Substitutions in a nanobody against Bacillus subtilis ComA

The surface this nanobody covered on the transcriptional regulatory protein ComA was mostly helical. It ran from a proline and an arginine at the start of one helix, past a leucine and several charged side chains, to the end of another helix and the histidine in the loop beyond it. Effects on binding were judged by computer, and every structure and outcome here is a prediction, not a measurement.

The target sequence was: MGSSHHHHHHSSGLVPRGSHMSSQKEQDVLTPRECLILQEVEKGFTNQEIADALHLSKRSIEYSLTSIFNKLNVGSRTEAVLIAKSDGVL

The starting nanobody, 116 residues long, was: QVQLQESGGGLVQPGGSLRLSCAASGDISRYDILGWYRQSPGKQRELVATINSDGGTGHVYSVKGRFTISRENAKNAWYLQMNSLKPEDTGVYYCHALSDSLGFSWGQGTQVTVSS

Predicted structure:
Amino acid sequence: MGSSHHHHHHSSGLVPRGSHMSSQKEQDVLTPRECLILQEVEKGFTNQEIADALHLSKRSIEYSLTSIFNKLNVGSRTEAVLIAKSDGVL
Amino acid sequence: QVQLQESGGGLVQPGGSLRLSCAASGDISRYDILGWYRQSPGKQRELVATINSDGGTGHVYSVKGRFTISRENAKNAWYLQMNSLKPEDTGVYYCHALSDSLGFSWGQGTQVTVSS
């Protein structure tokens, strides 16, 4: 009953065209505020320093960083900065 | 997106004061964060001060207590009062407006030089 059909990314194998593009969810774009926050992270500021400079709570910065990490598919501040630089976001 | 124009930069002695103005071509109340950035020679552009739509302000450590940001929605303008200027404050100052829905805008920059 039913079989699973998956088109996976870049690996080997050619796939028929009828499969339409799919992985747009990895292309979530950082919002302008998220870009601004990440720029301050790149400069080495702590979450509290960024919060103070933007008149936001530390918790708000933490939520923004979680969103940034999810959108960039990374797990740390260091990775976020590296990926954003390589993508031209920073 | 609004167009932004800075004014008020110039040459000042250490300990002196300057007041920067940013004039916007449109309604600044539509923006979430208004701010000032600066870029010193050989360095990246850095945030200096911000003012939110509710009037709350933020400043980076190096200018806290010396610089004050304020806004006048009716004039579509915001300001940076810079007191007790130091040579380290030398740079090009840019105003900046940010909205998640409208994007962000930068001014052209105004030079501030604090001679030692």

Residues are numbered sequentially along each chain, without an antibody numbering scheme. In the starting model, the binder's CDR3 lay against target Pro32, Arg33 and Leu36, and CDR1 added a salt bridge to Arg33. CDR2 made hydrogen bonds to target Ala53 and His55, while the framework reached target Glu40, Lys43 and Glu49. Each candidate carried a single substitution in the binder and was compared with the incumbent, the best design up to that point.

The first candidate was Phe104Asn, in CDR3, where the phenylalanine had packed against target Pro32. It ranked higher than the starting design and became the incumbent. The asparagine only grazed Pro32, so no new contact accounted for the predicted gain. A small polar side chain may simply have fitted this spot more easily than an aromatic ring.

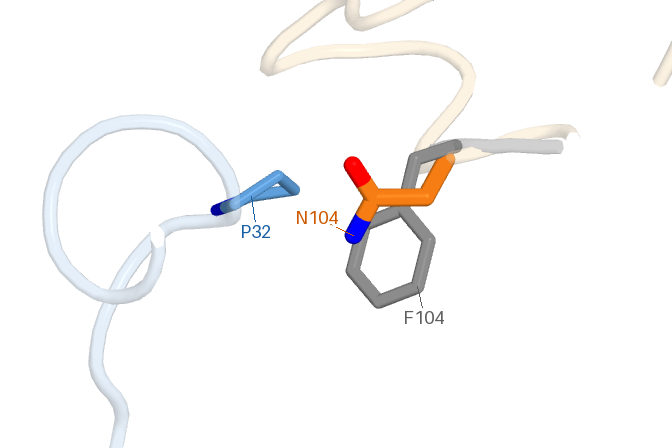
Phe104Asn beside target Pro32, with the old side chain gray, the new one orange and target residues blue, as in all the close-ups. These views use one predicted model apiece and draw its polar contacts as dashes; the text follows the consensus of the predictions, so the two can differ.

Leu98Trp enlarged a CDR3 residue that had nestled against target Pro32, Arg33 and Leu36. Predicted affinity decreased sharply, and the leucine stayed. The model could not place this variant on the target with confidence. The broad, rigid indole was probably too much for a space that had accommodated an aliphatic chain.

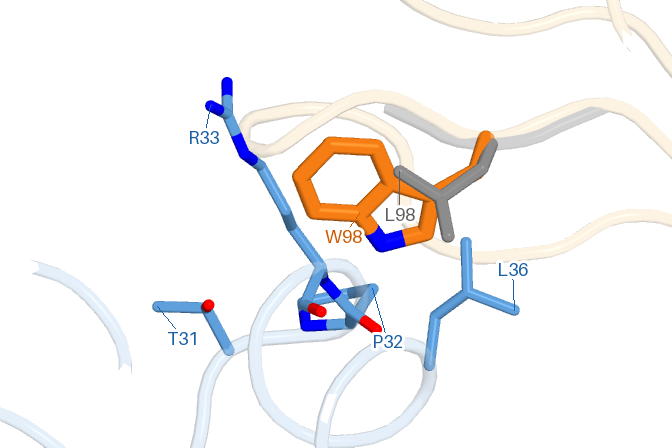
Leu98Trp superposed on the earlier design's pose, with target Thr31, Pro32, Arg33 and Leu36.

Also in CDR3, Asp100Trp replaced an aspartate that lay against target Thr31 and Pro32 and hydrogen-bonded to the backbone of Arg33. The result was a large predicted loss, with no dependable binding pose. The first turn of a helix exposes backbone NH groups that a carboxylate can cap. Tryptophan cannot accept those hydrogen bonds, and its bulk may have compounded the problem.

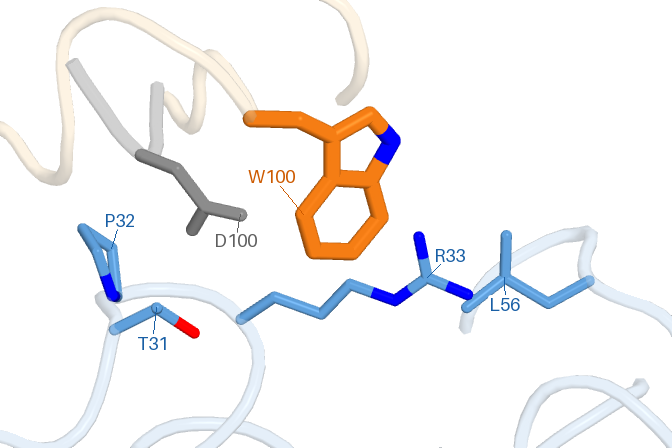
Asp100Trp with target Thr31, Pro32, Arg33 and Leu56.

Gly58His added a side chain in CDR2, where the glycine had made only glancing contact with target Asp52, Ala53 and His55. This candidate ranked far lower, and its placement was uncertain. The contacts did not explain why. One possibility is that the polar imidazole was partly buried without finding a hydrogen-bond partner.

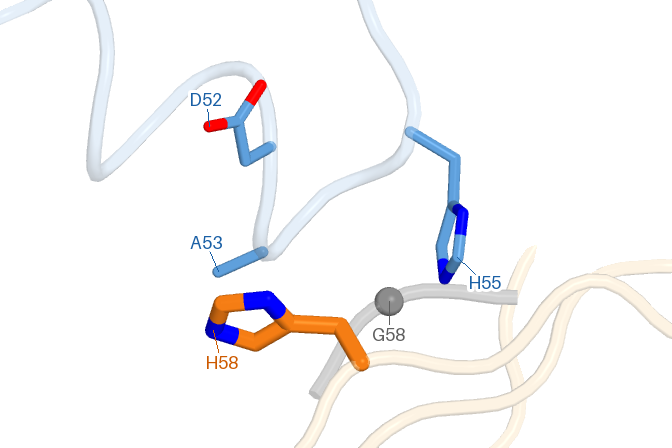
Gly58His near target Asp52, Ala53 and His55.

The binder's Asn52, also in CDR2, had hydrogen-bonded to the backbone of target Leu54 and His55. Asn52Ile was computed to be strongly unfavorable and gave no reliable complex. Isoleucine is similar in size but has no polar group, so it would presumably have covered that stretch of backbone while leaving it without a partner.

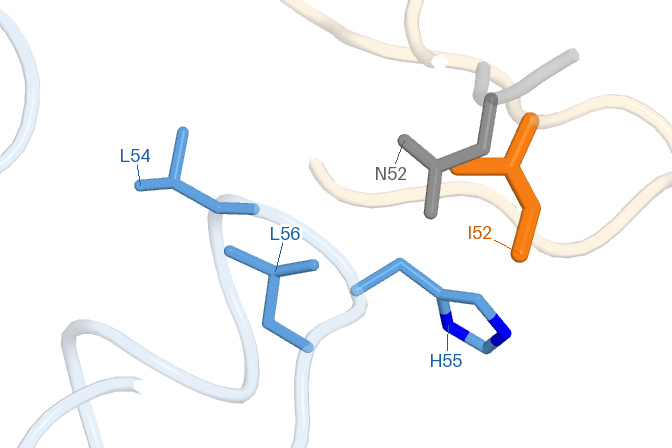
Asn52Ile beside target Leu54, His55 and Leu56.

Ser99Glu put a negative charge in CDR3, at a serine that had just brushed target Pro32. Predicted affinity increased, and the glutamate was carried forward alongside Asn104. It made no persistent contact with the target, although binder Thr50 now packed against target Leu54. The benefit was probably indirect, perhaps a small change in loop shape or a longer-range attraction to target Arg33.

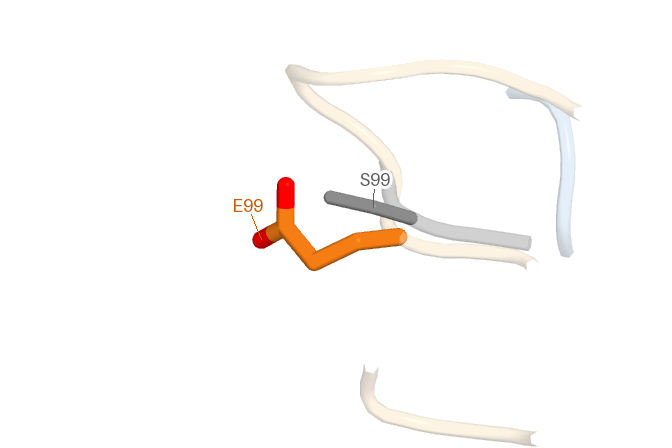
Ser99Glu, with no target residue close enough to be drawn.

Leu98Ile rearranged the side chain that sat against target Pro32, Arg33 and Leu36 without changing its size. It ranked far below the incumbent, and the model settled on no convincing pose. Hydrophobicity and volume were apparently not enough here. Isoleucine branches right next to the backbone, which may have crowded the loop or shortened its reach toward the target.

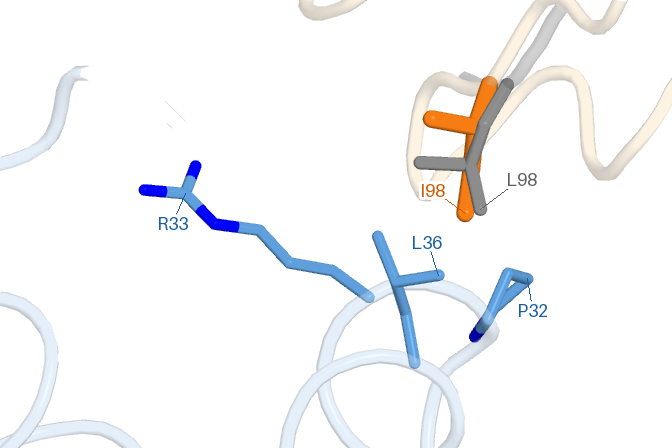
Leu98Ile with target Pro32, Arg33 and Leu36.

In CDR2, Gly56Arg placed a long, positively charged side chain where the glycine had only skimmed target His55. A large predicted loss followed, and no trustworthy pose emerged. Such a light contact could hardly explain so large an effect. More plausibly, this turn relied on backbone angles open to glycine, or had little room for a side chain.

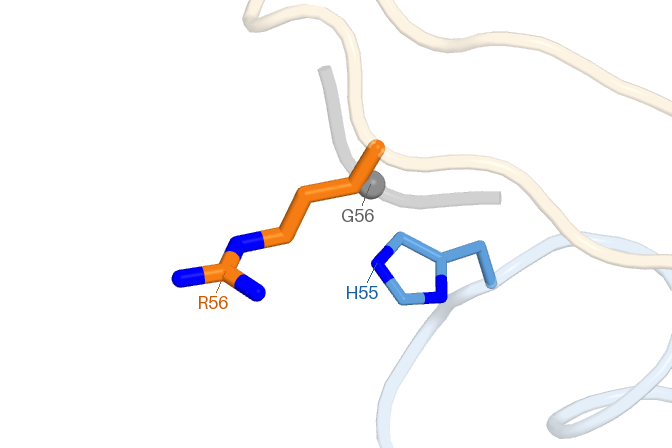
Gly56Arg next to target His55.

Leu98Tyr brought a phenolic ring to the leucine's place against target Pro32, Arg33 and Leu36. The substitution was computed to be highly unfavorable, leaving the binder's position unresolved. Taken with the tryptophan result, this suggested that the site could not accept a flat, rigid ring, even a smaller one.

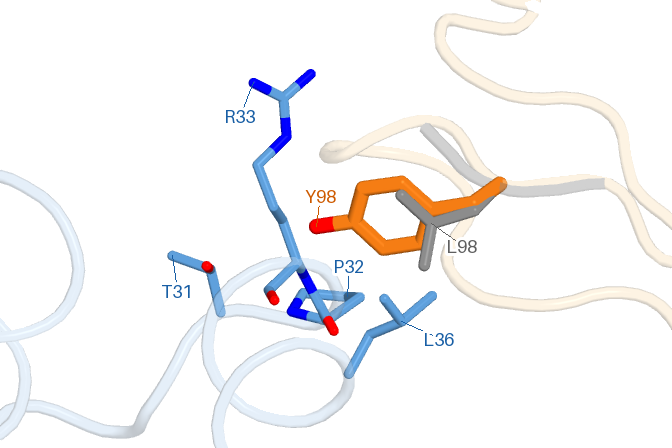
Leu98Tyr overlaid on the earlier design's pose, with target Thr31, Pro32, Arg33 and Leu36.

Asp32Ile altered the CDR1 aspartate that formed a salt bridge with target Arg33. Predicted affinity decreased steeply, and the variant could not be docked with confidence. A hydrocarbon side chain offers the guanidinium group neither charge nor hydrogen bonds, so losing that pairing was the likely cause.

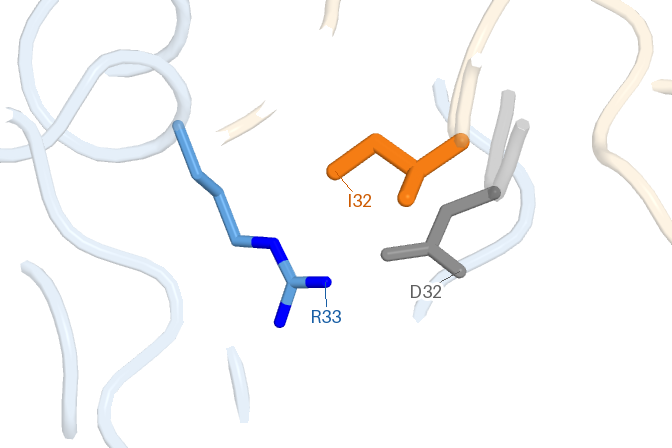
Asp32Ile beside target Arg33.

Thr57Asn exchanged one small polar residue for another in CDR2, where the threonine had used its backbone to hydrogen-bond to target His55. The candidate ranked much lower and lacked a credible pose. Asparagine has the same backbone groups, so the contact alone gave no explanation. The branched threonine may have helped hold the strand in shape.

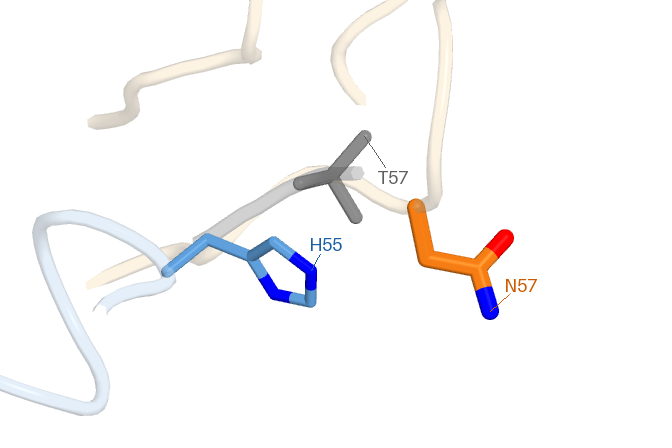
Thr57Asn superposed on the earlier design's pose, near target His55.

Asp32Asn kept the shape of the aspartate paired with target Arg33 but removed its charge. This was a large predicted loss, again without a well-defined complex. Since an amide can still form hydrogen bonds, the two variants at this position together pointed to the negative charge itself as the feature that mattered.

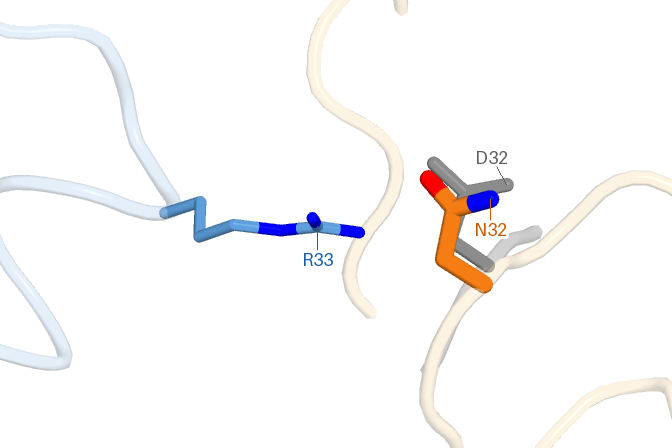
Asp32Asn beside target Arg33.

Gly56Gln introduced a neutral polar side chain at the glycine that lightly touched target His55. It was computed to be very unfavorable, and the pose was unreliable. Arginine's charge was therefore unlikely to have been the whole problem earlier. Both results fitted a tight turn that favors glycine, though no small replacement was tested.

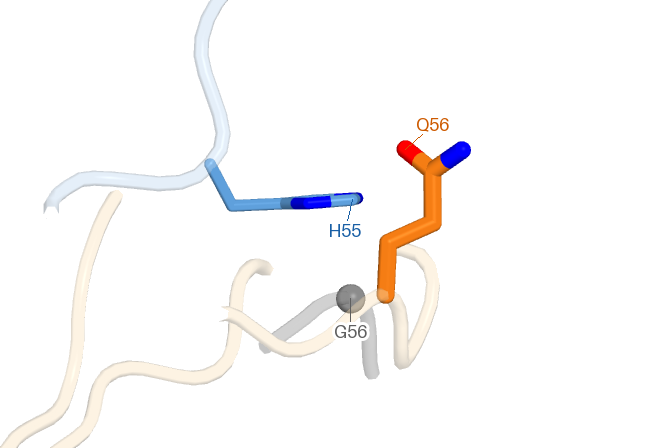
Gly56Gln next to target His55.

Thr50Ser removed a methyl group from a CDR2 residue that hydrogen-bonded to the backbone of target Ala53 and packed against Leu54. The candidate ranked lower, so the threonine was retained. Serine preserved both interactions, while binder His96 gained contact with target Leu36 and framework Leu47 lost its packing on target Glu40. The methyl may have helped set the angle at which the binder sat.

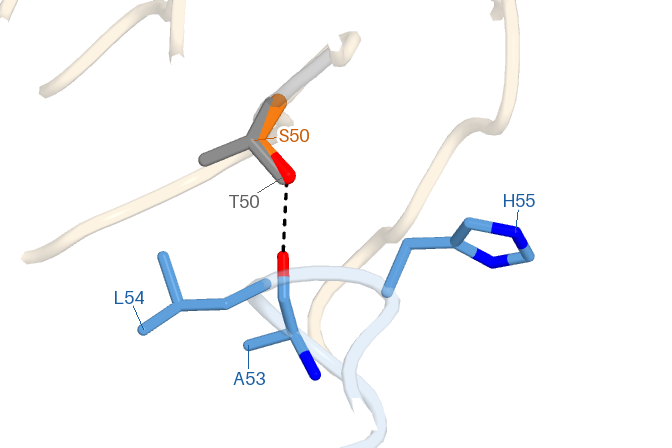
Thr50Ser with target Ala53, Leu54 and His55.

Asn104Tyr returned an aromatic ring to the CDR3 position where asparagine made only faint contact with target Pro32. Predicted affinity decreased greatly, and the model found no pose it could support. Asparagine had now outranked both phenylalanine and tyrosine, which suggested that a compact side chain suited this position, with tyrosine's extra hydroxyl perhaps worsening the crowding.

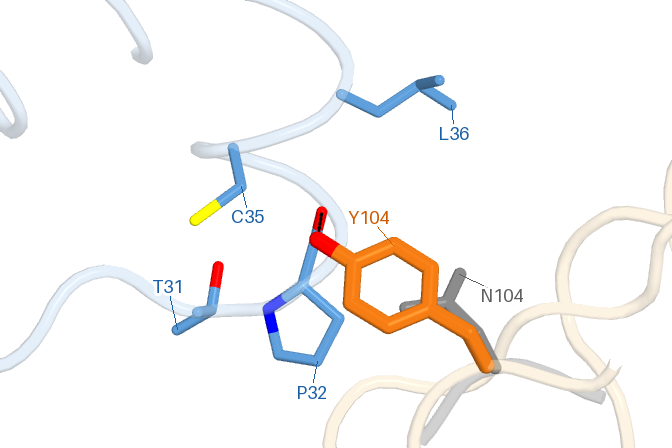
Asn104Tyr with target Thr31, Pro32, Cys35 and Leu36.

Gly58Trp placed the largest side chain at the CDR2 glycine that grazed target Asp52, Ala53 and His55. It was computed to be favorable and joined Glu99 and Asn104 in the incumbent. The indole packed on target Asp52 and Ala53, and the neighboring contacts shifted. Binder Ile33 now lay against target Leu54, Thr50 hydrogen-bonded to target His55, and Asn52 packed on that histidine. In exchange, binder Thr50 lost its packing on Leu54, Thr57 its backbone bond to His55, and Asp100 its contact with Pro32. Lack of room thus seemed a poor explanation for the earlier histidine result. A broad, mostly nonpolar face probably covered this helix end in a way the smaller, more polar ring could not.

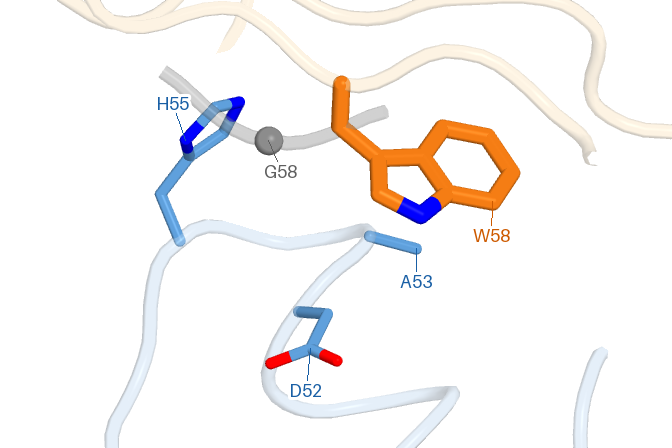
Gly58Trp with target Asp52, Ala53 and His55.

Ile33Asp put a carboxylate in place of the CDR1 isoleucine that now packed against target Leu54. The candidate ranked far lower, with no secure placement on the target. The likely reason was that it gave up a hydrophobic contact and pressed a charge against a leucine, which could not compensate it for lost water.

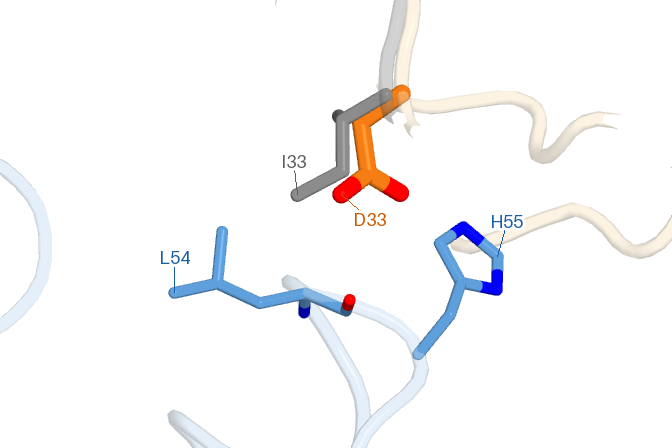
Ile33Asp overlaid on the earlier design's pose, with target Leu54 and His55.

Leu98Met offered an unbranched chain at the CDR3 leucine, which in this incumbent touched target Pro32 and Arg33 but no longer Leu36. It brought a predicted gain and was kept. Methionine reached Leu36 as well as Pro32 and Arg33, and binder Asp100 and Asn104 both packed against Pro32. Asp100 gave up the side-chain packing and salt bridge it then had with Arg33, though its bond to the backbone remained. A slender, flexible chain could presumably follow a surface that the rings and isoleucine could not, although those had been tested in earlier incumbents.

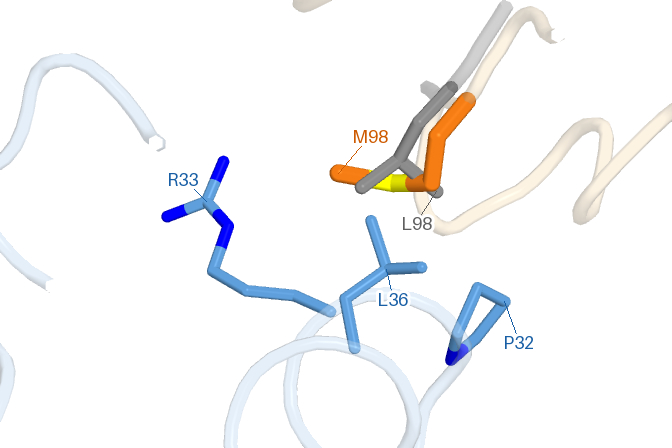
Leu98Met with target Pro32, Arg33 and Leu36.

That candidate was the best overall. It combined Gly58Trp, Leu98Met, Ser99Glu and Phe104Asn, ranked far higher than the starting design and had a confidently predicted interface.

Its sequence was: QVQLQESGGGLVQPGGSLRLSCAASGDISRYDILGWYRQSPGKQRELVATINSDGGTWHVYSVKGRFTISRENAKNAWYLQMNSLKPEDTGVYYCHAMEDSLGNSWGQGTQVTVSS

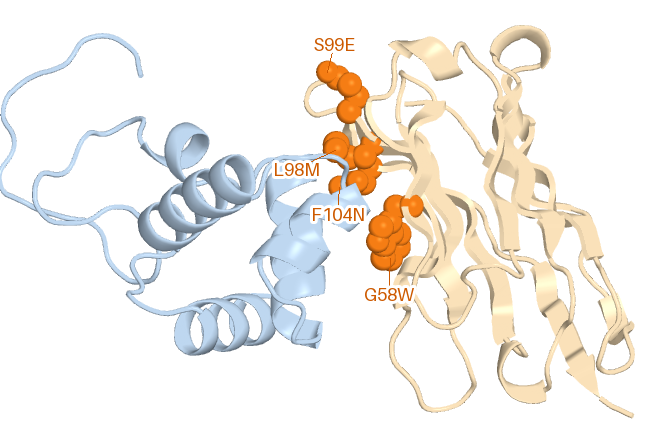
The whole final complex, with the target pale blue, the binder pale orange and side chains that differ from the start shown as orange spheres.

Around target Pro32, Arg33 and Leu36, the predictions favored a flexible aliphatic side chain at binder position 98, ideally methionine, and a compact polar one at 104. In the final model, Asn104 hydrogen-bonded to the Pro32 backbone and packed on Pro32 and Leu36, with binder His96 also against Leu36. Target Arg33 called for acidic partners: binder Asp32 for its side chain and Asp100 for its backbone. Glutamate at binder position 99 was preferred without any steady contact.

Along target Asp52 to His55, the predictions favored tryptophan at binder position 58 over the helix end and a hydrophobic residue at 33 against Leu54, with Thr50, Asn52, Gly56 and Thr57 left in place. The framework supplied untested contacts, from binder Gln44, Arg45 and Leu47 to target Glu42, Lys43 and Glu40, respectively. The changes to avoid, by these predictions, were aromatic rings at binder positions 98, 100 and 104, branching next to the backbone at 98, loss of the charge at 32, an acid at 33, a nonpolar replacement at 52, long side chains at 56 and histidine at 58. Even the conservative exchanges of serine at 50 and asparagine at 57 were computed to be unfavorable.